Substitutions in an antibody Fv against an Enterococcus DUF536 protein

The target is a DUF536 domain-containing protein from Enterococcus: MTEPDYKVQLSKIQDEQNSVKKELKSIEKQREDFFYLNQQEQRIYAELIATSDPEDRRFFQDKGEDSFFQSKRAQQQLEKNEEQLQRVKKELADSEEETYQLQRKSLLKKEED

The starting Fv, with VH and VL each numbered sequentially: VH: QVQLVQSGAEVKKPGESVKVSCKASGYFITFFDLHWVRQAPGQGLEWMGWISVNKGETQYNEKFKGRVTITADKSTSTAYMELSSLRSEDTAVYYCARGHHSLGYWGQGTTVTVSS VL: DIQMTQSPSSLSASVGDRVTITCKASQNIYYFLAWYQQKPGKAPKLLISSTSRLQSGVPSRFSGSGSGTDFTLTISSLQPEDFATYFCQQSAYDPWTFGQGTKVEIK

Predicted structure:
């Protein structure tokens, strides 16, 4: 092999970029689905509280509060994961640009020689 | 925020194996190649190989003749380097490092001492 | 394997001096060269990639140049914190290889 493997490195970077895009889509859908499900669950607890005997209302209030807290923690984790993937996406774009710059500089060097 | 945290120092006898871990945080190890580099006392740096978790590929420096195995566990975001049939000349600090063209993030290093 | 040879092996200089370290590859590596700084007991730190691409957070007194087989790291005005060993590294061909290092001591 007489030239560096920048095509191999570029292929790896681009495959990783595709994987990041897939993961970001997956997280976005998970956040939307989870938000919708949490809203439905909170509505159900509100109805159970409104229609139950006084002695059962505290149980449903406690369950609804626990569910809301769990939902909030899960959303925060998804936000953290999305933030990490956005940083990876930026780093991969920088690596891709570096690879293109190396390729261009190497081709220009060959033409001078 | 990107961190590579390695397992602690090890003392081994010739002929044994060592397995060093490298836990990645602040990103997912499916991205970027993860390399292993060692440095013997008072010596320069020696590249051992890399893993691409995304492609499921590894590449090793032929100097080690199949004594090195690099693996990764996606669920724990941890990579491993195992060096078998240890010799006294394998005494070194072992680093994991991340990058495609160069190594921008490094673990703190793991000292492996091989002595009888 | 591509052999990377650094010069000098060590040097002493005063704060404010301009320091030049050279790295020679045994064959053409185009621009696939990185420079690292290593302080005792610490992991190497990437300073420059792709011959001249200064890494984020690295002071502008560091610069890199060269191509092909001959490369240079320059510190334009040496500071006390620049006491370290410097390594070049090629990534053009497997296996990746490092220079033997240049130790910089402050007088």

All structures and binding effects here are computed estimates that would need confirming by experiment.

Step 1. With VH F31T and VH K55F, predicted binding comes out far weaker than for the starting design, which is kept. VH F31 lies against target E16, S19, V20, L85 and V88, while VH K55 forms a salt bridge with target D15. The variant cannot be placed reliably on the target. Threonine probably covers too little of the helical surface, and phenylalanine cannot pair with a charge, but their separate costs are unknown.

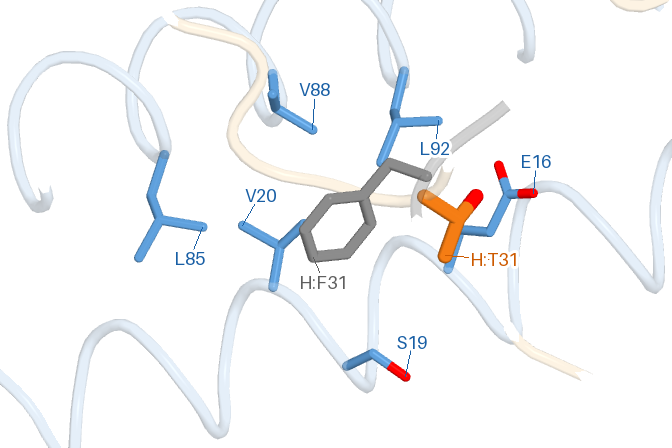
VH F31T laid onto the earlier pose, with the old side chain gray, the new one orange, and target residues including V20, L85 and V88 blue. Only one of the repeated predictions is pictured each time, with dashes for its possible hydrogen bonds; the text goes by what most predictions agree on, which may be fewer bonds.

Step 2. Under VL Y30H and VL R53T, predicted affinity falls sharply, so the starting design stays. VL Y30 rests on target P4 and S106, and VL R53 on target E98. No dependable model of the new complex emerges. Both replacements are smaller, and threonine also removes a positive charge beside a glutamate, so either could be responsible.

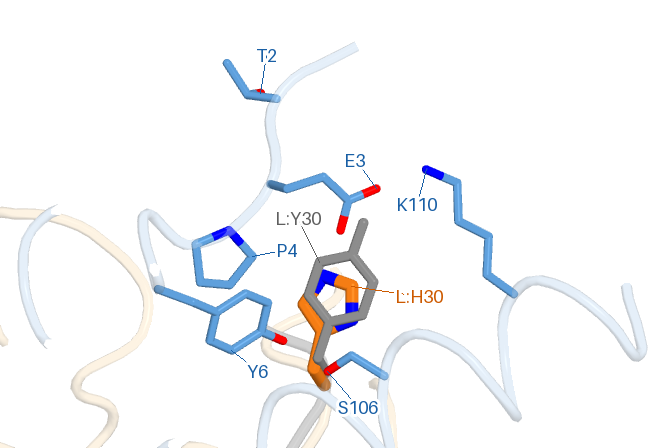
VL Y30H near target P4, Y6 and S106.

Step 3. The binder bearing VH N54L is predicted to outperform the starting design and becomes the best design so far. In CDR-H2, the asparagine touches target E16 and hydrogen-bonds to S19. Leucine gives up that bond but lies along target D15, E16 and S19. Even polar residues offer carbon atoms to pack against, and the broader fit seems to outweigh the lost bond.

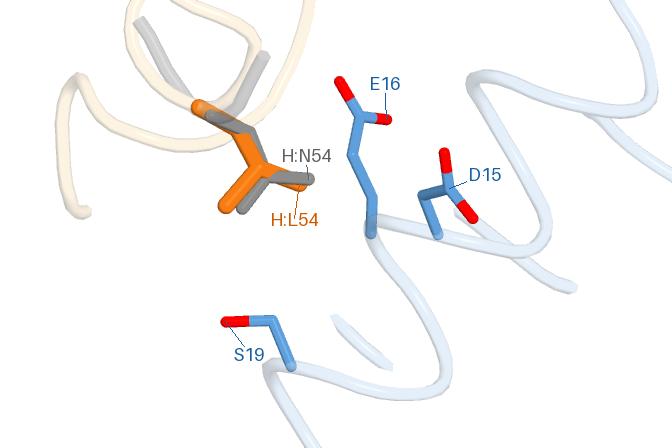
VH N54L beside target D15, E16 and S19.

Step 4. For VH F32V with VH Y105L, the computed binding outlook is strongly negative against the best design so far, and neither is kept. VH F32 contacts target E91 and L92, with a backbone hydrogen bond to E16, while VH Y105 hydrogen-bonds to target E91. The new contacts are uncertain, but valine has less reach and leucine has no hydroxyl, so both may loosen the hold around that glutamate.

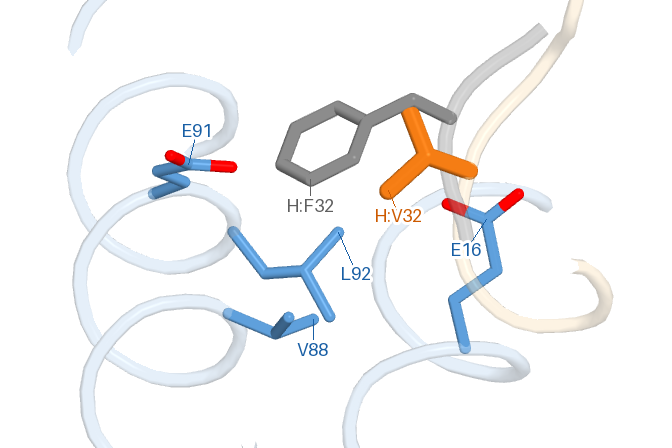
VH F32V among target E16, V88, E91 and L92.

Step 5. With VH Y27I, modelled binding is weaker than for the best design so far, and tyrosine stays. This CDR-H1 tyrosine only grazes target Q84 and V88, and isoleucine grazes Q84 alone. Nearby, VH F31 loses its packing on target E16, and VH F32 its backbone bond to that residue. Although contacts appear elsewhere, these losses suggest that the tyrosine helps position its loop.

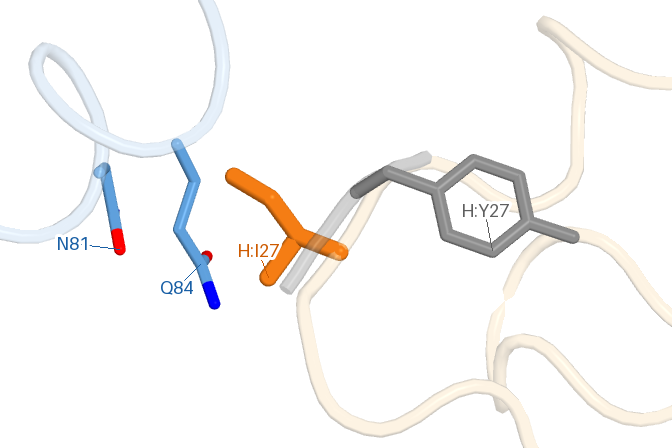
VH Y27I near target N81 and Q84, with the old binder laid onto the new pose.

Step 6. Under VH F32R and VL S50I, expected affinity moves downward, and the pair is dropped. Arginine gains a salt bridge to target E16 and a hydrogen bond to S95, but loses phenylalanine's backbone bond to E16 and packing on E91. In CDR-L2, isoleucine reaches target Q101 and K105 but forfeits serine's hydrogen bond to E98. The new interactions apparently fail to repay the old, though neither substitution can be blamed alone.

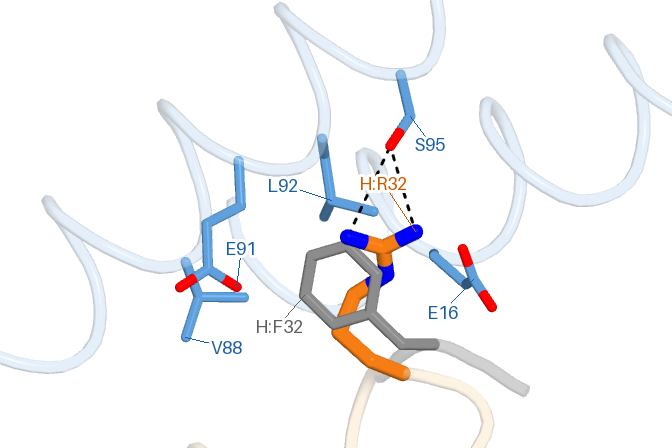
VH F32R with target E16, E91, L92 and S95.

Step 7. The binder bearing VH S52I is predicted to underperform the best design so far and is set aside. Serine in CDR-H2 scarcely reaches target K12, whereas isoleucine packs against it. Meanwhile VH F28 shifts from target N81 and L85 to V88, and VH F31 loses its packing on target E16. The added bulk may improve a local contact while unsettling the neighboring loop.

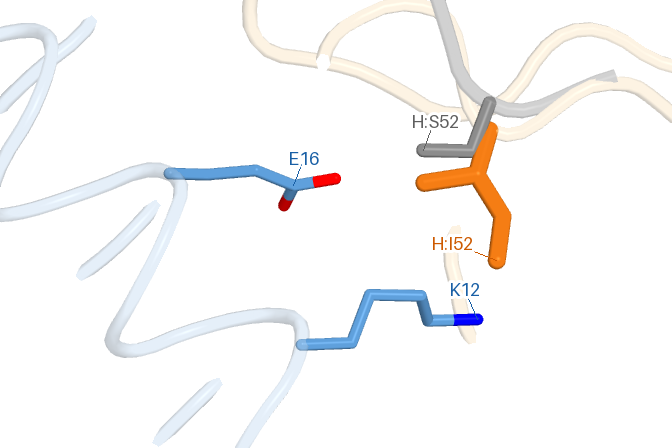
VH S52I beside target K12 and E16.

Step 8. For VL S49D, the predicted binding outlook is strongly negative, so serine is retained. This framework residue hydrogen-bonds to target E98. The variant has no trustworthy bound structure, but chemistry suggests a cause: aspartate replaces a hydrogen-bond donor with a negative charge right beside a glutamate.

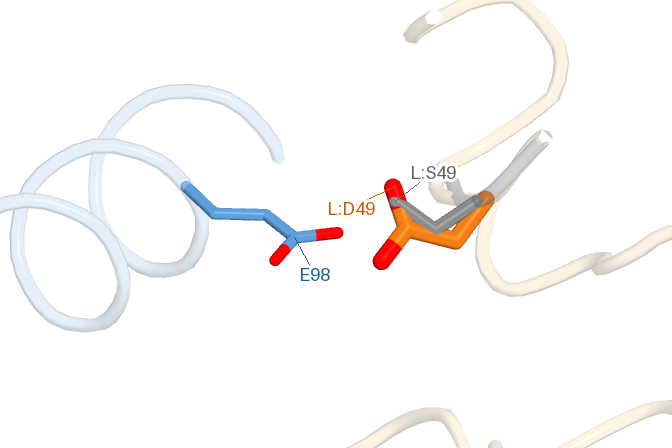
VL S49D laid onto the earlier pose, next to target E98.

Step 9. With VL S50Y, computed binding comes out far weaker than for the best design so far, which is unchanged. The serine sits against target E98 and L102 and hydrogen-bonds to E98. Where tyrosine would settle is unresolved. Its ring may be too large for the space, a reading consistent with the bulkier isoleucine in step 6.

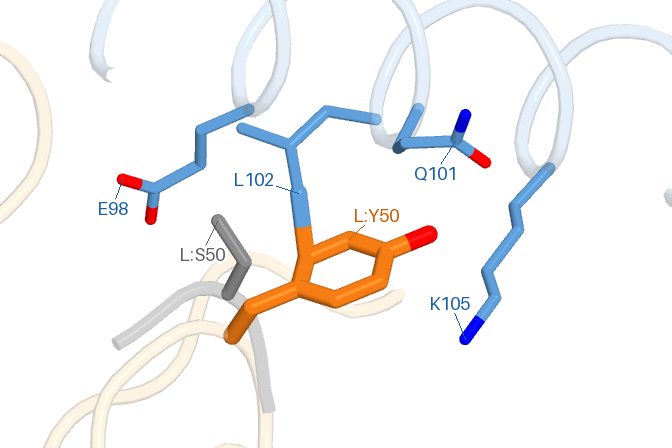
VL S50Y with target E98, Q101, L102 and K105.

Step 10. Under VH W50D and VL Y30L, predicted affinity drops steeply, and both are discarded. VH W50 only brushes target K12, while VL Y30 meets target P4 and S106. The variant yields no reliable arrangement to inspect. The tryptophan may support the surrounding loops, or leucine may cover the target proline less well than an aromatic ring does.

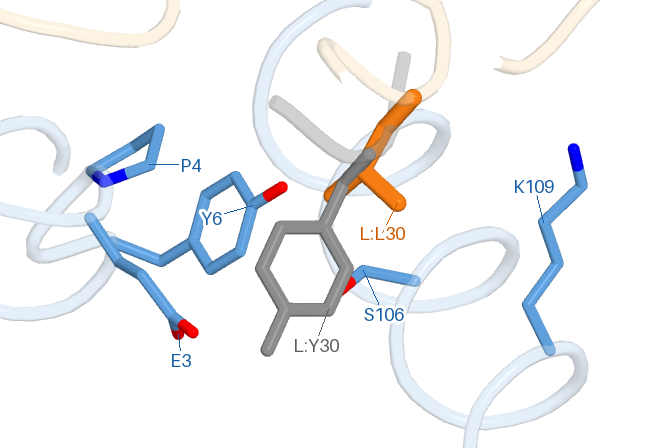
VL Y30L near target E3, P4 and S106.

Step 11. The binder bearing VH F31S and VL R53N is expected to bind less well than the best design so far and is not carried forward. Serine only skims the patch around target V20 and V88 that phenylalanine covers, and asparagine hardly reaches target E98. VH F32 also loses its backbone bond to target E16. Shortening either side chain plausibly costs useful packing.

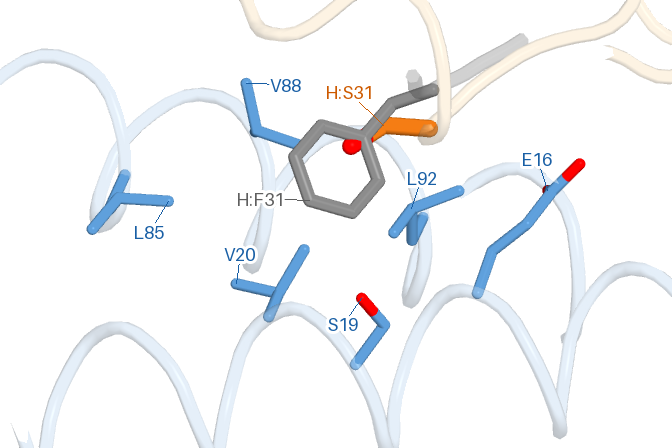
VH F31S facing target E16, V20, V88 and L92.

Step 12. For VL Y31W, the modelled binding outlook is negative, and tyrosine remains. Either ring in CDR-L1 lies against target K105 and K109. With tryptophan, VL S67 loses contact with target K109, while VL R53 gains a hydrogen bond to target Q101. These small changes do not clearly explain the result.

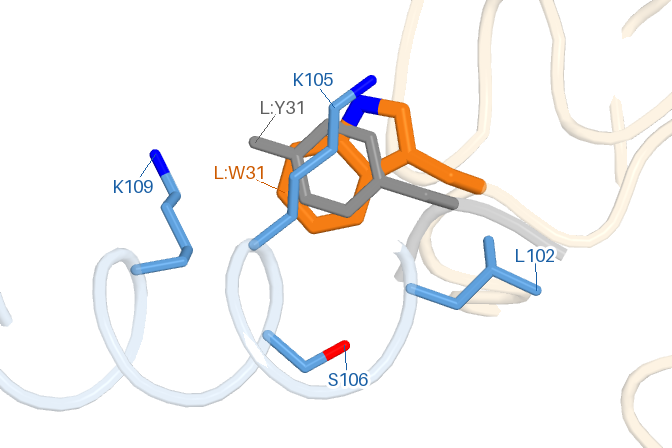
VL Y31W beside target K105 and K109.

Step 13. With VH D33Y and VL R53Y, predicted binding is far weaker than for the best design so far, so neither is adopted. VH Y33 still touches target K12 but cannot keep aspartate's salt bridge to it, and VL Y53 has no stable contact where arginine meets target E98. Removing the aspartate should ease repulsion from target E16, yet the lost interactions appear to matter more.

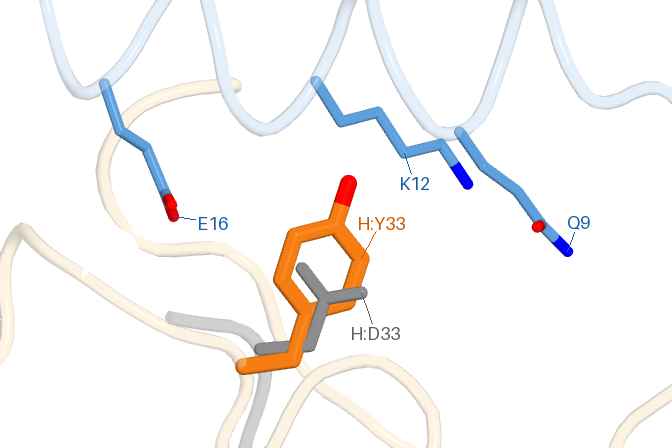
VH D33Y with target Q9, K12 and E16.

Step 14. Under VH F31Y and VL F32N, predicted affinity moves upward, and both join VH N54L in the best design so far. VH Y31 preserves phenylalanine's packing and adds a hydrogen bond to target S19. VL N32 trades packing on target P4, Y6 and L102 for a hydrogen bond to Y6. Elsewhere, VL R53 gains a salt bridge to target E98. The added polar interactions may explain the gain, but neither substitution is tested alone.

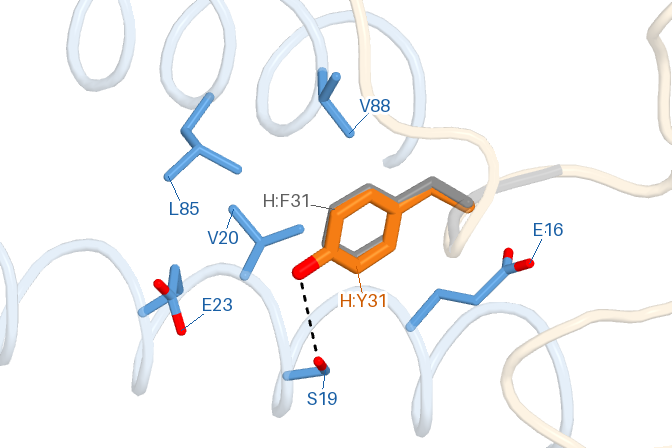
VH F31Y among target E16, S19, V20, L85 and V88.

Step 15. The binder bearing VL Y31D is predicted to perform about like the best design so far, which keeps its place. Aspartate still contacts target K105 and replaces tyrosine's packing on K109 with a salt bridge. However, VL Y30 loses target S106 and VL S67 loses target K109. The charge pairing and the lost packing may roughly cancel.

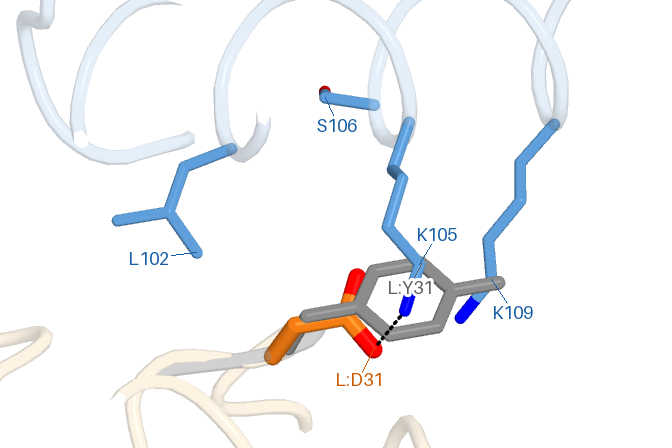
VL Y31D near target K105, S106 and K109.

The best design overall carries VH F31Y, VH N54L and VL F32N: VH: QVQLVQSGAEVKKPGESVKVSCKASGYFITYFDLHWVRQAPGQGLEWMGWISVLKGETQYNEKFKGRVTITADKSTSTAYMELSSLRSEDTAVYYCARGHHSLGYWGQGTTVTVSS VL: DIQMTQSPSSLSASVGDRVTITCKASQNIYYNLAWYQQKPGKAPKLLISSTSRLQSGVPSRFSGSGSGTDFTLTISSLQPEDFATYFCQQSAYDPWTFGQGTKVEIK

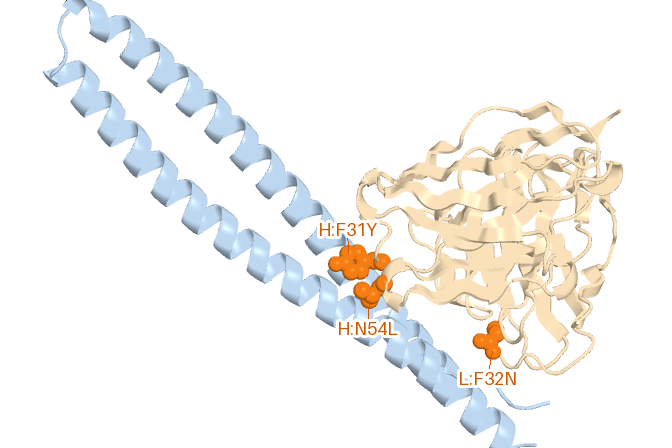
The final complex, with the target pale blue, the binder pale orange, and side chains that differ from the start as orange spheres.

This design is predicted to bind better than the starting Fv, with moderate confidence in its modelled interface. On VH, the predictions favor an aromatic ring at position 31 over target V20, L85 and V88, phenylalanine at 32 against target E91 and L92, and leucine at 54 along target D15, E16 and S19. Complementary charges surround this packing: VH D33 pairs with target K12, VH K55 with target D15, and the untested VH R98 with target E91.

On VL, they favor small hydrogen-bonding residues at 49 and 50 and arginine at 53, all around target E98. Tyrosine at 30 covers target P4, asparagine at 32 bonds to target Y6, and position 31 accepts tyrosine or aspartate beside the target's lysines. Many of these preferences rest on paired substitutions and remain tentative. The predictions argue against adding negative charge or bulk at the serines beside target E98, shrinking the central VH aromatics, breaking salt bridges, or assuming that lightly contacting residues such as VH Y27 and VH S52 are free to change.